User: The target is a thiamine pyrophosphate-binding protein from Actinomycetes.

Target sequence: MSTTLTLAERLRGAGFDCALGVPDSHLTTLIDHLDQAMPVHLAPREDAAVAAAVGMSIAGGRPLLFMKNAGLFTTGDALTSLAADAAVPLALLVGWAGTGTDRLPHHTVTGERTTDFLTGLGVAWSTPDRTGDLDTWFSAHRDTGRHCALLIQPGGLH

Starting minibinder: MKKIPEKFRKIAEELFDEPVSEDEIDVVGLSNPHLKEPTDIRIKIRGEKLTVNIPPGHLAIYYKGKVKTIPLSEVN

In silico complex, binder last:
Amino acid sequence: MSTTLTLAERLRGAGFDCALGVPDSHLTTLIDHLDQAMPVHLAPREDAAVAAAVGMSIAGGRPLLFMKNAGLFTTGDALTSLAADAAVPLALLVGWAGTGTDRLPHHTVTGERTTDFLTGLGVAWSTPDRTGDLDTWFSAHRDTGRHCALLIQPGGLH
Amino acid sequence: MKKIPEKFRKIAEELFDEPVSEDEIDVVGLSNPHLKEPTDIRIKIRGEKLTVNIPPGHLAIYYKGKVKTIPLSEVN
């Protein structure tokens, strides 16, 4: 058994039965590792991924959503009306473009607004280095009925 | 150890017109009812890769290699 767990290993131990999302270059390696342990599904758009995850969740599934922050901005309706009406707390991995090593000008605004967006929607958020055990962190938010998002910075993440 | 609510097993029996065990079905998606067009989701399930076309406001249920959809209003 490894004495230090990678982020992928930590996520595999967090009780998800699949991952679902839109591919993002900052998340590719992580998602490839998850694919070794659980089914990975792909949606054509981020709001479609959220809707599909709601459907899986009302049937007792525990999907882990993935997308980049720009795509997250398109999910506001699905997260606040569709998922809330179904009483379905969702878990997200969000590529946090415009932070870390990614300083492209058109990414900077979206990078800076990502946490404001999540907070405004009532979505709890954190980074992998601040959560401790991920099963515990995700479960705490699920148990209180709150969506939660793990923000993944480009260039330095495991 | 995914436990699907009994209502989904009964819905699957109606959709697929045969007796269904709960361990043979999966709910594989939902499409936002506010959309005007069906949504395609690419899923990996039980060793298969499928593209599932989901009309707005419908839930998609997988059973033995097939997917069928039902309006979410009928799941209540």
């Amino acid at each position: 058994m490894s004495t230090t767990l990678t982020l992928a290993e930590r996520l595999r131990g967090a009780g998800f039965d699949c991952a679902l999302g839109v591919p993002d270059s900052h998340l590719t390696t992580l998602i490839d590792h998850l694919d070794q342990a659980m089914p990975v599904h792909l949606a054509p758009r981020e709001d479609a991924a959220v809707a599909a995850a709601v459907g899986m969740s009302i049937a007792g599934g525990r999907p882990l959503l993935f997308m980049k922050n720009a795509g997250l901005f398109t999910t506001g309706d699905a997260l606040t009306s569709l998922a809330a009406d179904a009483a379905v707390p969702l878990a997200l991995l969000v590529g946090w473009a415009g932070t870390g090593t990614d300083r492209l000008p058109h990414h900077t605004v979206t990078g800076e607004r990502t946490t404001d967006f999540l907070t405004g929607l009532g979505v709890a958020w954190s980074t992998p280095d601040r959560t401790g055990d991920l099963d515990t962190w995700f479960s705490a938010h699920r148990d209180t009925g709150r969506h939660c998002a793990l923000l993944i910075q480009p260039g330095g993440l495991h | 150890m995914k436990k699907i609510p009994e209502k989904f097993r009964k819905i699957a029996e109606e959709l697929f017109d045969e007796p269904v065990s709960e361990d043979e079905i999966d709910v594989v998606g939902l499409s936002n009812p506010h959309l005007k067009e069906p949504t395609d989701i690419r899923i990996k399930i039980r060793g298969e890769k499928l593209t599932v076309n989901i009309p707005p406001g419908h839930l998609a249920i997988y059973y033995k290699g097939k997917v069928k959809t039902i309006p979410l209003s009928e799941v209540n």

Model: All structures and outcomes discussed here are computed predictions, unverified by measurement.

User: Is predicted binding worse or better with the binder replacements V28L and R42E?

Model: Neither; it is about unchanged, so the starting design stays. Binder position 28 only grazes target Met56 either way. Position 42 hydrogen-bonds to target Leu42 through the backbone, which may explain why reversing its charge is tolerated. Glu42 also rests against that leucine, while contacts with target Gly55 and Ala43 are lost elsewhere.

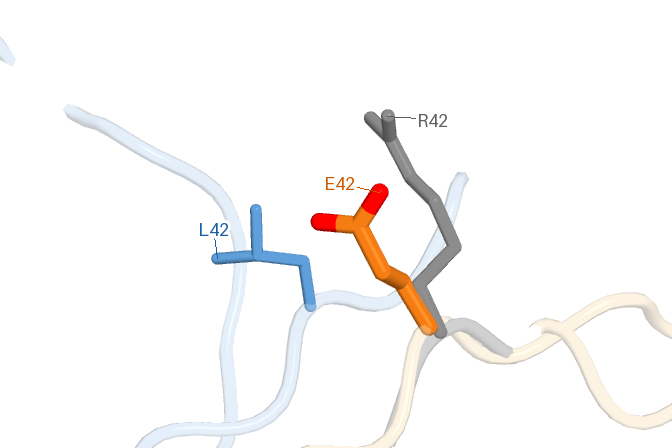
R42E beside target Leu42, with the old side chain gray, the new one orange and the target blue. Each close-up shows one of several predicted models, with close polar atoms joined by dashes; a bond that most other predictions lack is treated as absent in the text.

User: Is the L30N, R42F mutant expected to bind worse?

Model: Yes, worse, and it cannot be placed reliably on the target. Binder Leu30 normally lies against target Val54, Gly55 and Leu82. Polar asparagine probably suits that greasy patch poorly, though the phenylalanine may contribute too.

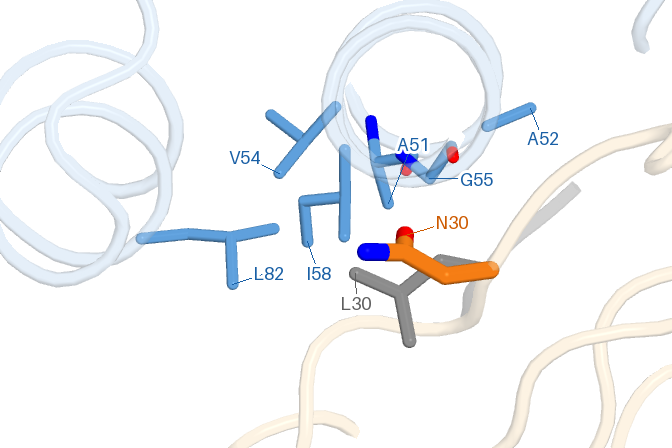
L30N with target Ala52, Val54, Gly55 and Leu82.

User: Is I41V with I43V and K44F a predicted improvement over the best design so far?

Model: No, it's a step backward. Binder Phe44 keeps the backbone hydrogen bond to target His41 but loses lysine's salt bridge to Asp35 and contact with Pro39. The binder's shorter Val41 no longer reaches target Ala43, although its Val43 still meets His41. Lost charge pairing and looser packing may both matter.

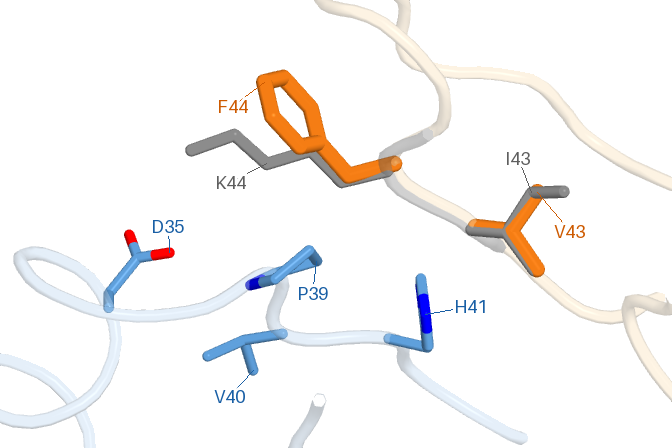
K44F and I43V with target Asp35, Pro39 and His41.

User: Does modelled binding get worse or better with L30I, K44V and L59V?

Model: Worse, with no dependable bound arrangement. Both original binder leucines touch target Gly55, and their replacements branch closer to the backbone, which may fit that helix less well. Valine also cannot supply the salt bridge to target Asp35.

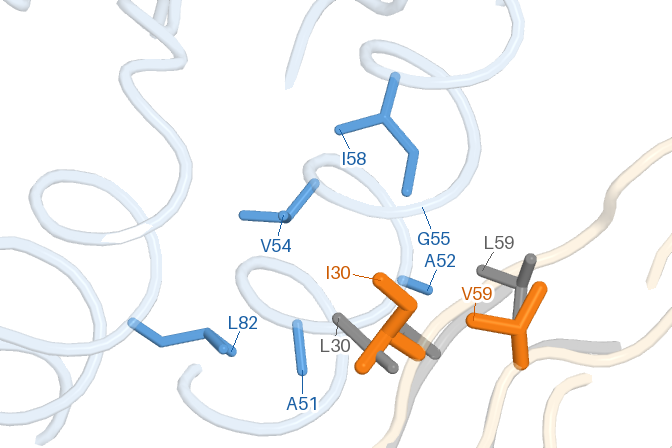
L30I and L59V near target Val54, Gly55 and Ile58.

User: Is the V27M, L30V mutant predicted to bind worse?

Model: Yes, far worse, and its placement is uncertain. In the starting binder, Val27 sits against target Ala59 and Leu30 covers the patch around target Val54. Both replacements remain hydrophobic, suggesting that shape matters on this first strand.

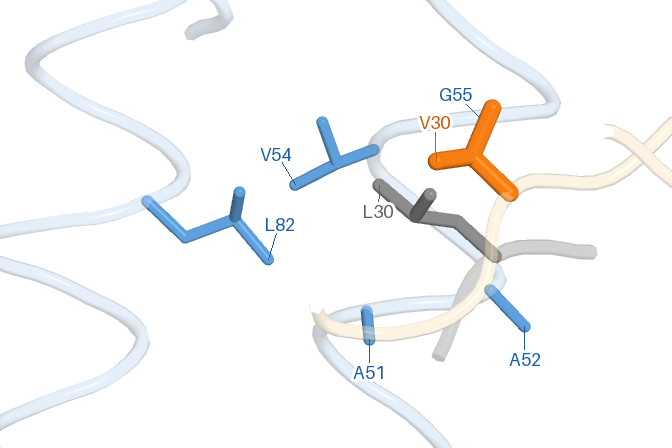
L30V facing target Val54, Gly55 and Leu82.

User: Do P33F, T39Q and I43T improve on the best design so far?

Model: No, predicted binding slips, and no trustworthy complex emerges. On the binder's second strand, Thr39 ordinarily meets target Pro44, and Ile43 meets target His41. A longer polar residue at the first site or a smaller one at the second may spoil that fit, but neither can be separated from the bulky loop replacement.

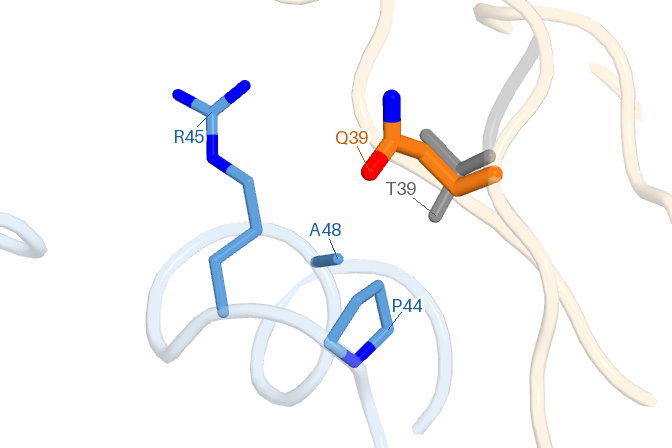
T39Q near target Pro44, Arg45 and Ala48.

User: Is binding expected to be worse or better with K2R and I41L?

Model: Better, and both are carried forward. Binder Leu41 keeps the contact with target Ala43 and adds Ala52, plausibly filling space beside these small side chains. Binder Arg2 lies along target Gly60 and Gly61, as lysine does. Either replacement could be responsible.

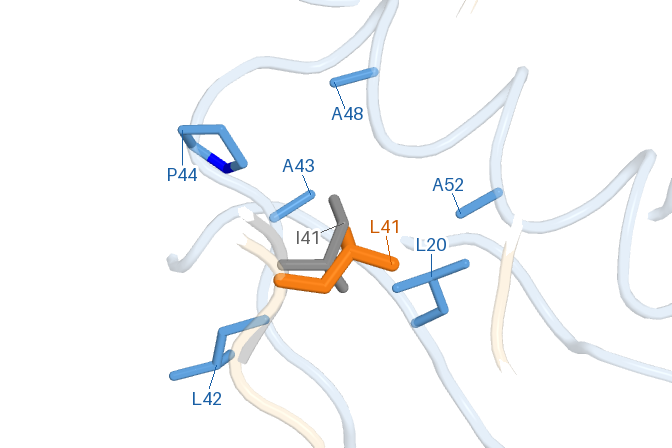
I41L among target Leu42, Ala43, Ala48 and Ala52.

User: Should the F8L, V27A, R42W mutant bind worse?

Model: Yes, far worse by prediction, with no settled position on the target. Binder Phe8, in the first helix, normally covers target Ile58 and Ala59, and binder Val27 also meets Ala59. Shrinking both probably strips away hydrophobic packing, while tryptophan's part is unclear.

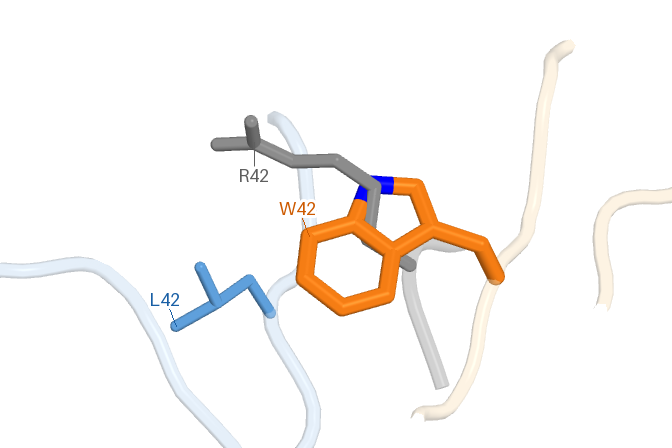
R42W beside target Leu42, with the mutant overlaid on the earlier design's pose.

User: Is the L30V, I43Y mutant an improvement over the best design so far?

Model: No, it's a predicted setback. Binder Val30 keeps its backbone hydrogen bond to target Ala52 but falls short of Val54. Binder Tyr43 adds target Met56 to its His41 contact, yet the binder's Leu41 and Leu59 lose their packing against target Ala52 and Gly55. The added contact apparently does not compensate.

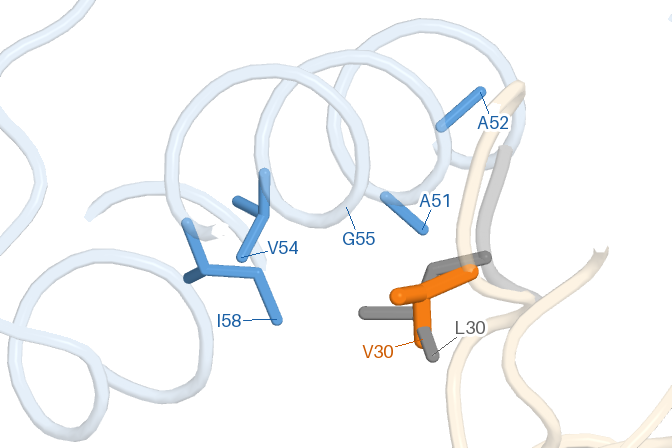
L30V alongside target Ala52, Val54 and Gly55.

User: Is computed binding worse or better with V27A and I43A?

Model: Far worse, and no clear binding mode is found. Alanine trims the binder side chains that meet target Ala59 and His41, probably leaving too little nonpolar surface on one or both strands.

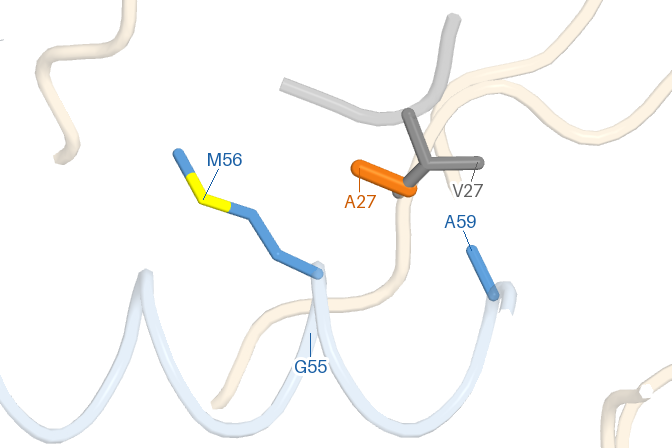
V27A with target Gly55, Met56 and Ala59.

User: Is the P5A, L30R, P33A mutant predicted to bind worse?

Model: Yes, much worse, and where it would sit is unresolved. Arginine at binder position 30 would bring a charge to the nonpolar patch at target Val54 and Gly55. Removing the prolines could also loosen the binder's loops, including the one where Pro5 meets target Ala59.

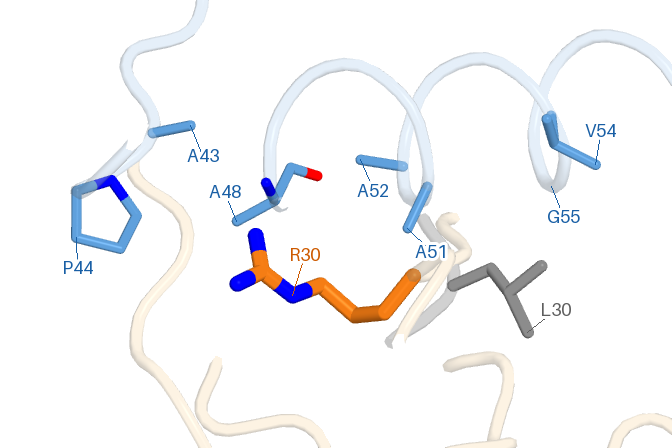
L30R near target Ala51, Ala52, Val54 and Gly55, with the mutant superimposed on the earlier design's pose.

User: Do P33L, L41I and R46N improve on the best design so far?

Model: Yes, they are a predicted improvement, and all are kept. Binder Leu33 settles against target Leu82, which proline only brushes, so added hydrophobic contact is a plausible cause. The binder's restored Ile41 now touches both target Ala43 and Ala52, showing that leucine is not required for this. Position 46 makes no lasting contact before or after.

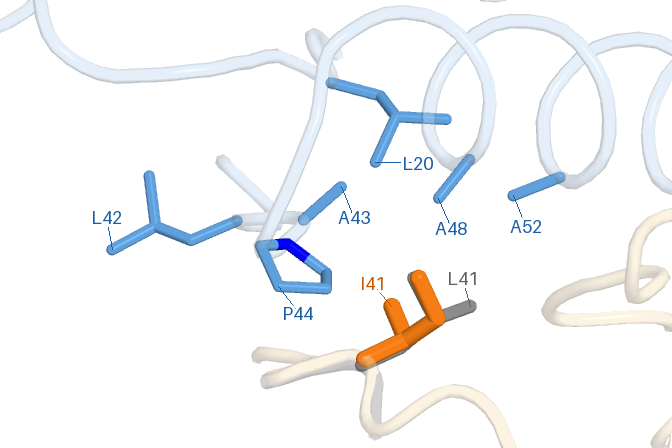
L41I surrounded by target Leu42, Ala43, Ala48 and Ala52.

User: Is predicted binding worse or better with F8Y, I43F and L72F?

Model: Worse. Binder Tyr8 keeps target Ala59 but loses Ile58, which binder Phe72 now touches. Binder Phe43 stays against target His41. Elsewhere, binder His34 gains a hydrogen bond to target Asp77, and binder Leu30 loses target Gly55. The larger side chains may shift the fit, but these mixed changes give no clear explanation.

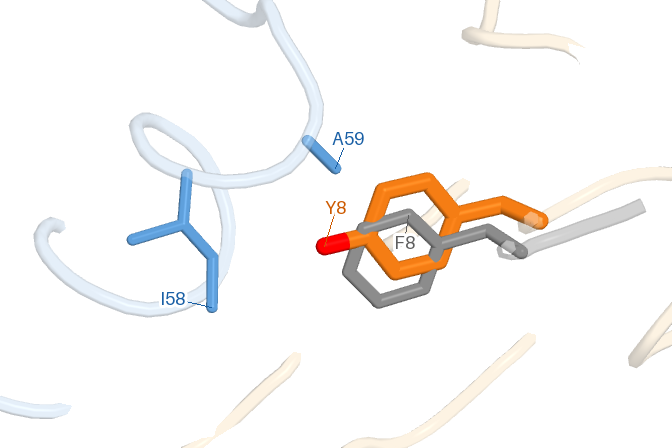
F8Y next to target Ile58 and Ala59.

User: Is the F8V, L30P mutant expected to bind worse?

Model: Yes, far worse, without a credible docked structure. Binder Leu30 shares a backbone hydrogen bond with target Ala52, and proline, which lacks an amide hydrogen and distorts strands, could disrupt it. Valine at position 8 would also offer target Ile58 and Ala59 less surface.

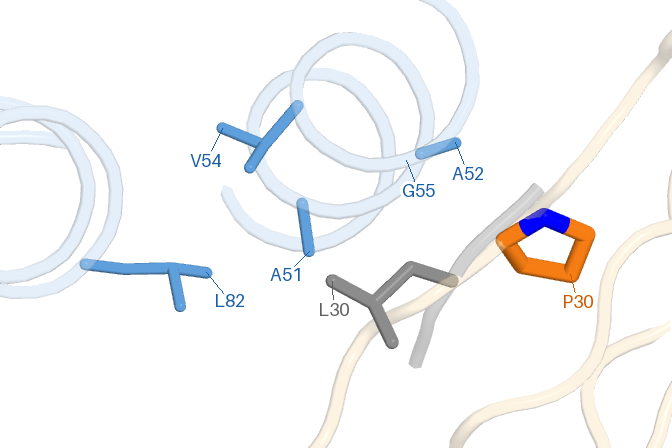
L30P by target Ala52, Val54, Gly55 and Leu82.

User: Is the A12V, L35E, T39V mutant an advance on the best design so far?

Model: Yes, predicted binding improves, and these replacements are carried forward. Binder Val39 meets target Pro44 as threonine does, with a methyl in place of the hydroxyl that may better suit the nonpolar ring. Binder Val12 and Glu35 have no persistent target contact.

The binder's first strand also changes partners: its Gly29 gains a backbone hydrogen bond with target Met56, its Leu30 leans on Met56 and gives up the bond to target Ala52, and its Val27 leaves target Gly55 and Ala59. No single replacement can be credited.

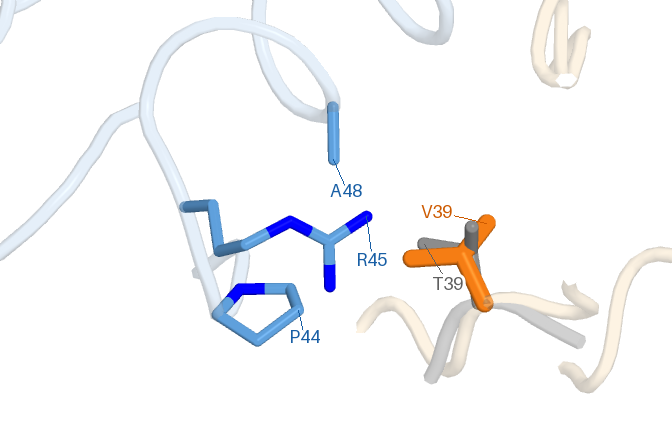
T39V with target Pro44, Arg45 and Ala48.

User: Is modelled binding worse or better with H34D and E35S?

Model: Neither; it is about the same, so the best design so far stands. These binder loop positions make no stable contact with the target in either version, which probably explains the tolerance.

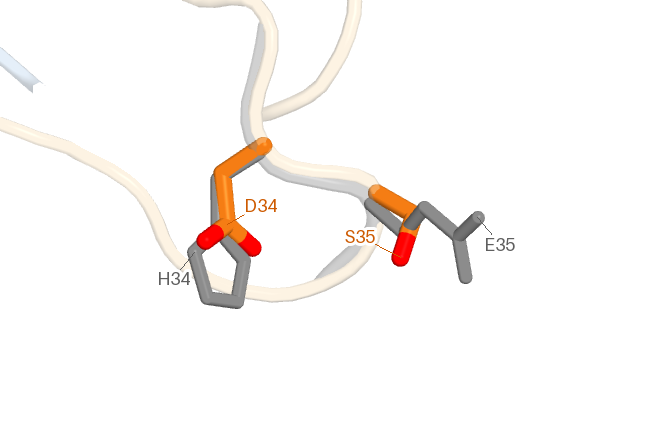
H34D and E35S, with no target residue near enough to draw.

User: Is the P5Y, V39D mutant predicted to bind worse?

Model: Yes, far worse. Binder Asp39 forms a salt bridge with target Arg45 and touches Ala48, but leaves Pro44. Binder Tyr5 trades target Ala59 for Ile58, and binder Arg2 comes away from target Gly60 and Gly61. The new charge pair seems unable to repay the disturbed packing.

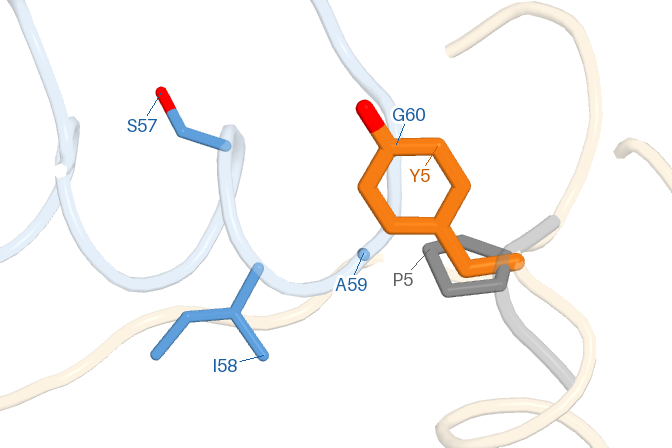
P5Y near target Ile58, Ala59 and Gly60.

User: Which design is best overall?

Model: The one carrying K2R, A12V, P33L, L35E, T39V and R46N, with position 41 back to isoleucine. It is predicted to bind far better than the start, and its interface is modelled with confidence.

Final sequence: MRKIPEKFRKIVEELFDEPVSEDEIDVVGLSNLHEKEPVDIRIKINGEKLTVNIPPGHLAIYYKGKVKTIPLSEVN

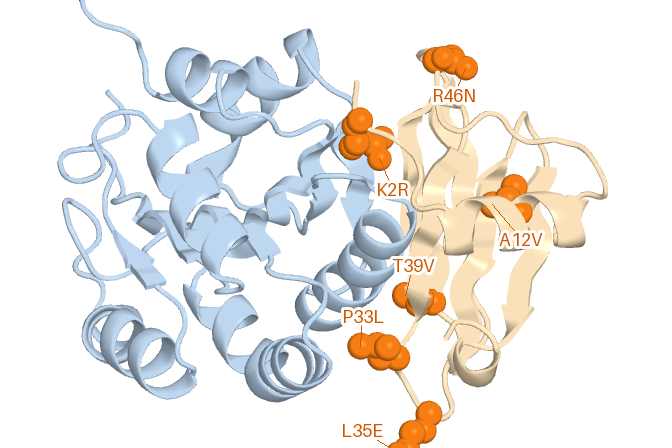
The final complex, with the target pale blue, the binder pale orange and side chains that differ from the start as orange spheres.

User: What does this target want from a binder?

Model: The predictions favor backbone hydrogen bonds surrounded by closely fitted nonpolar side chains, although every mutant combines replacements, so individual preferences are inferences.

On the binder's second strand, Arg42 pairs with the backbone of target Leu42, and glutamate is tolerated there. Around it, the favored residues are valine at 39 for target Pro44, isoleucine or leucine at 41 for target Ala43 and Ala52, isoleucine at 43 for target His41, and lysine at 44 for target Asp35.

Along the target helix, binder Gly29 and Ser31 supply hydrogen bonds, while binder Val28 and Leu30 meet target Met56. Leucine at binder position 33 reaches target Leu82. The binder's Phe8 and Pro5 cover target Ile58 through Gly60, and its Arg2 lies along target Gly60 and Gly61 while forming a salt bridge with Asp17.

The predictions argue against replacing binder Leu30, Ile43, Phe8, Pro5 or Lys44, since every mutant that does so fares worse. The same holds for Val27, although its packing is absent from the final interface. They give no support to adding aromatic bulk or a new salt bridge at the expense of the existing fit.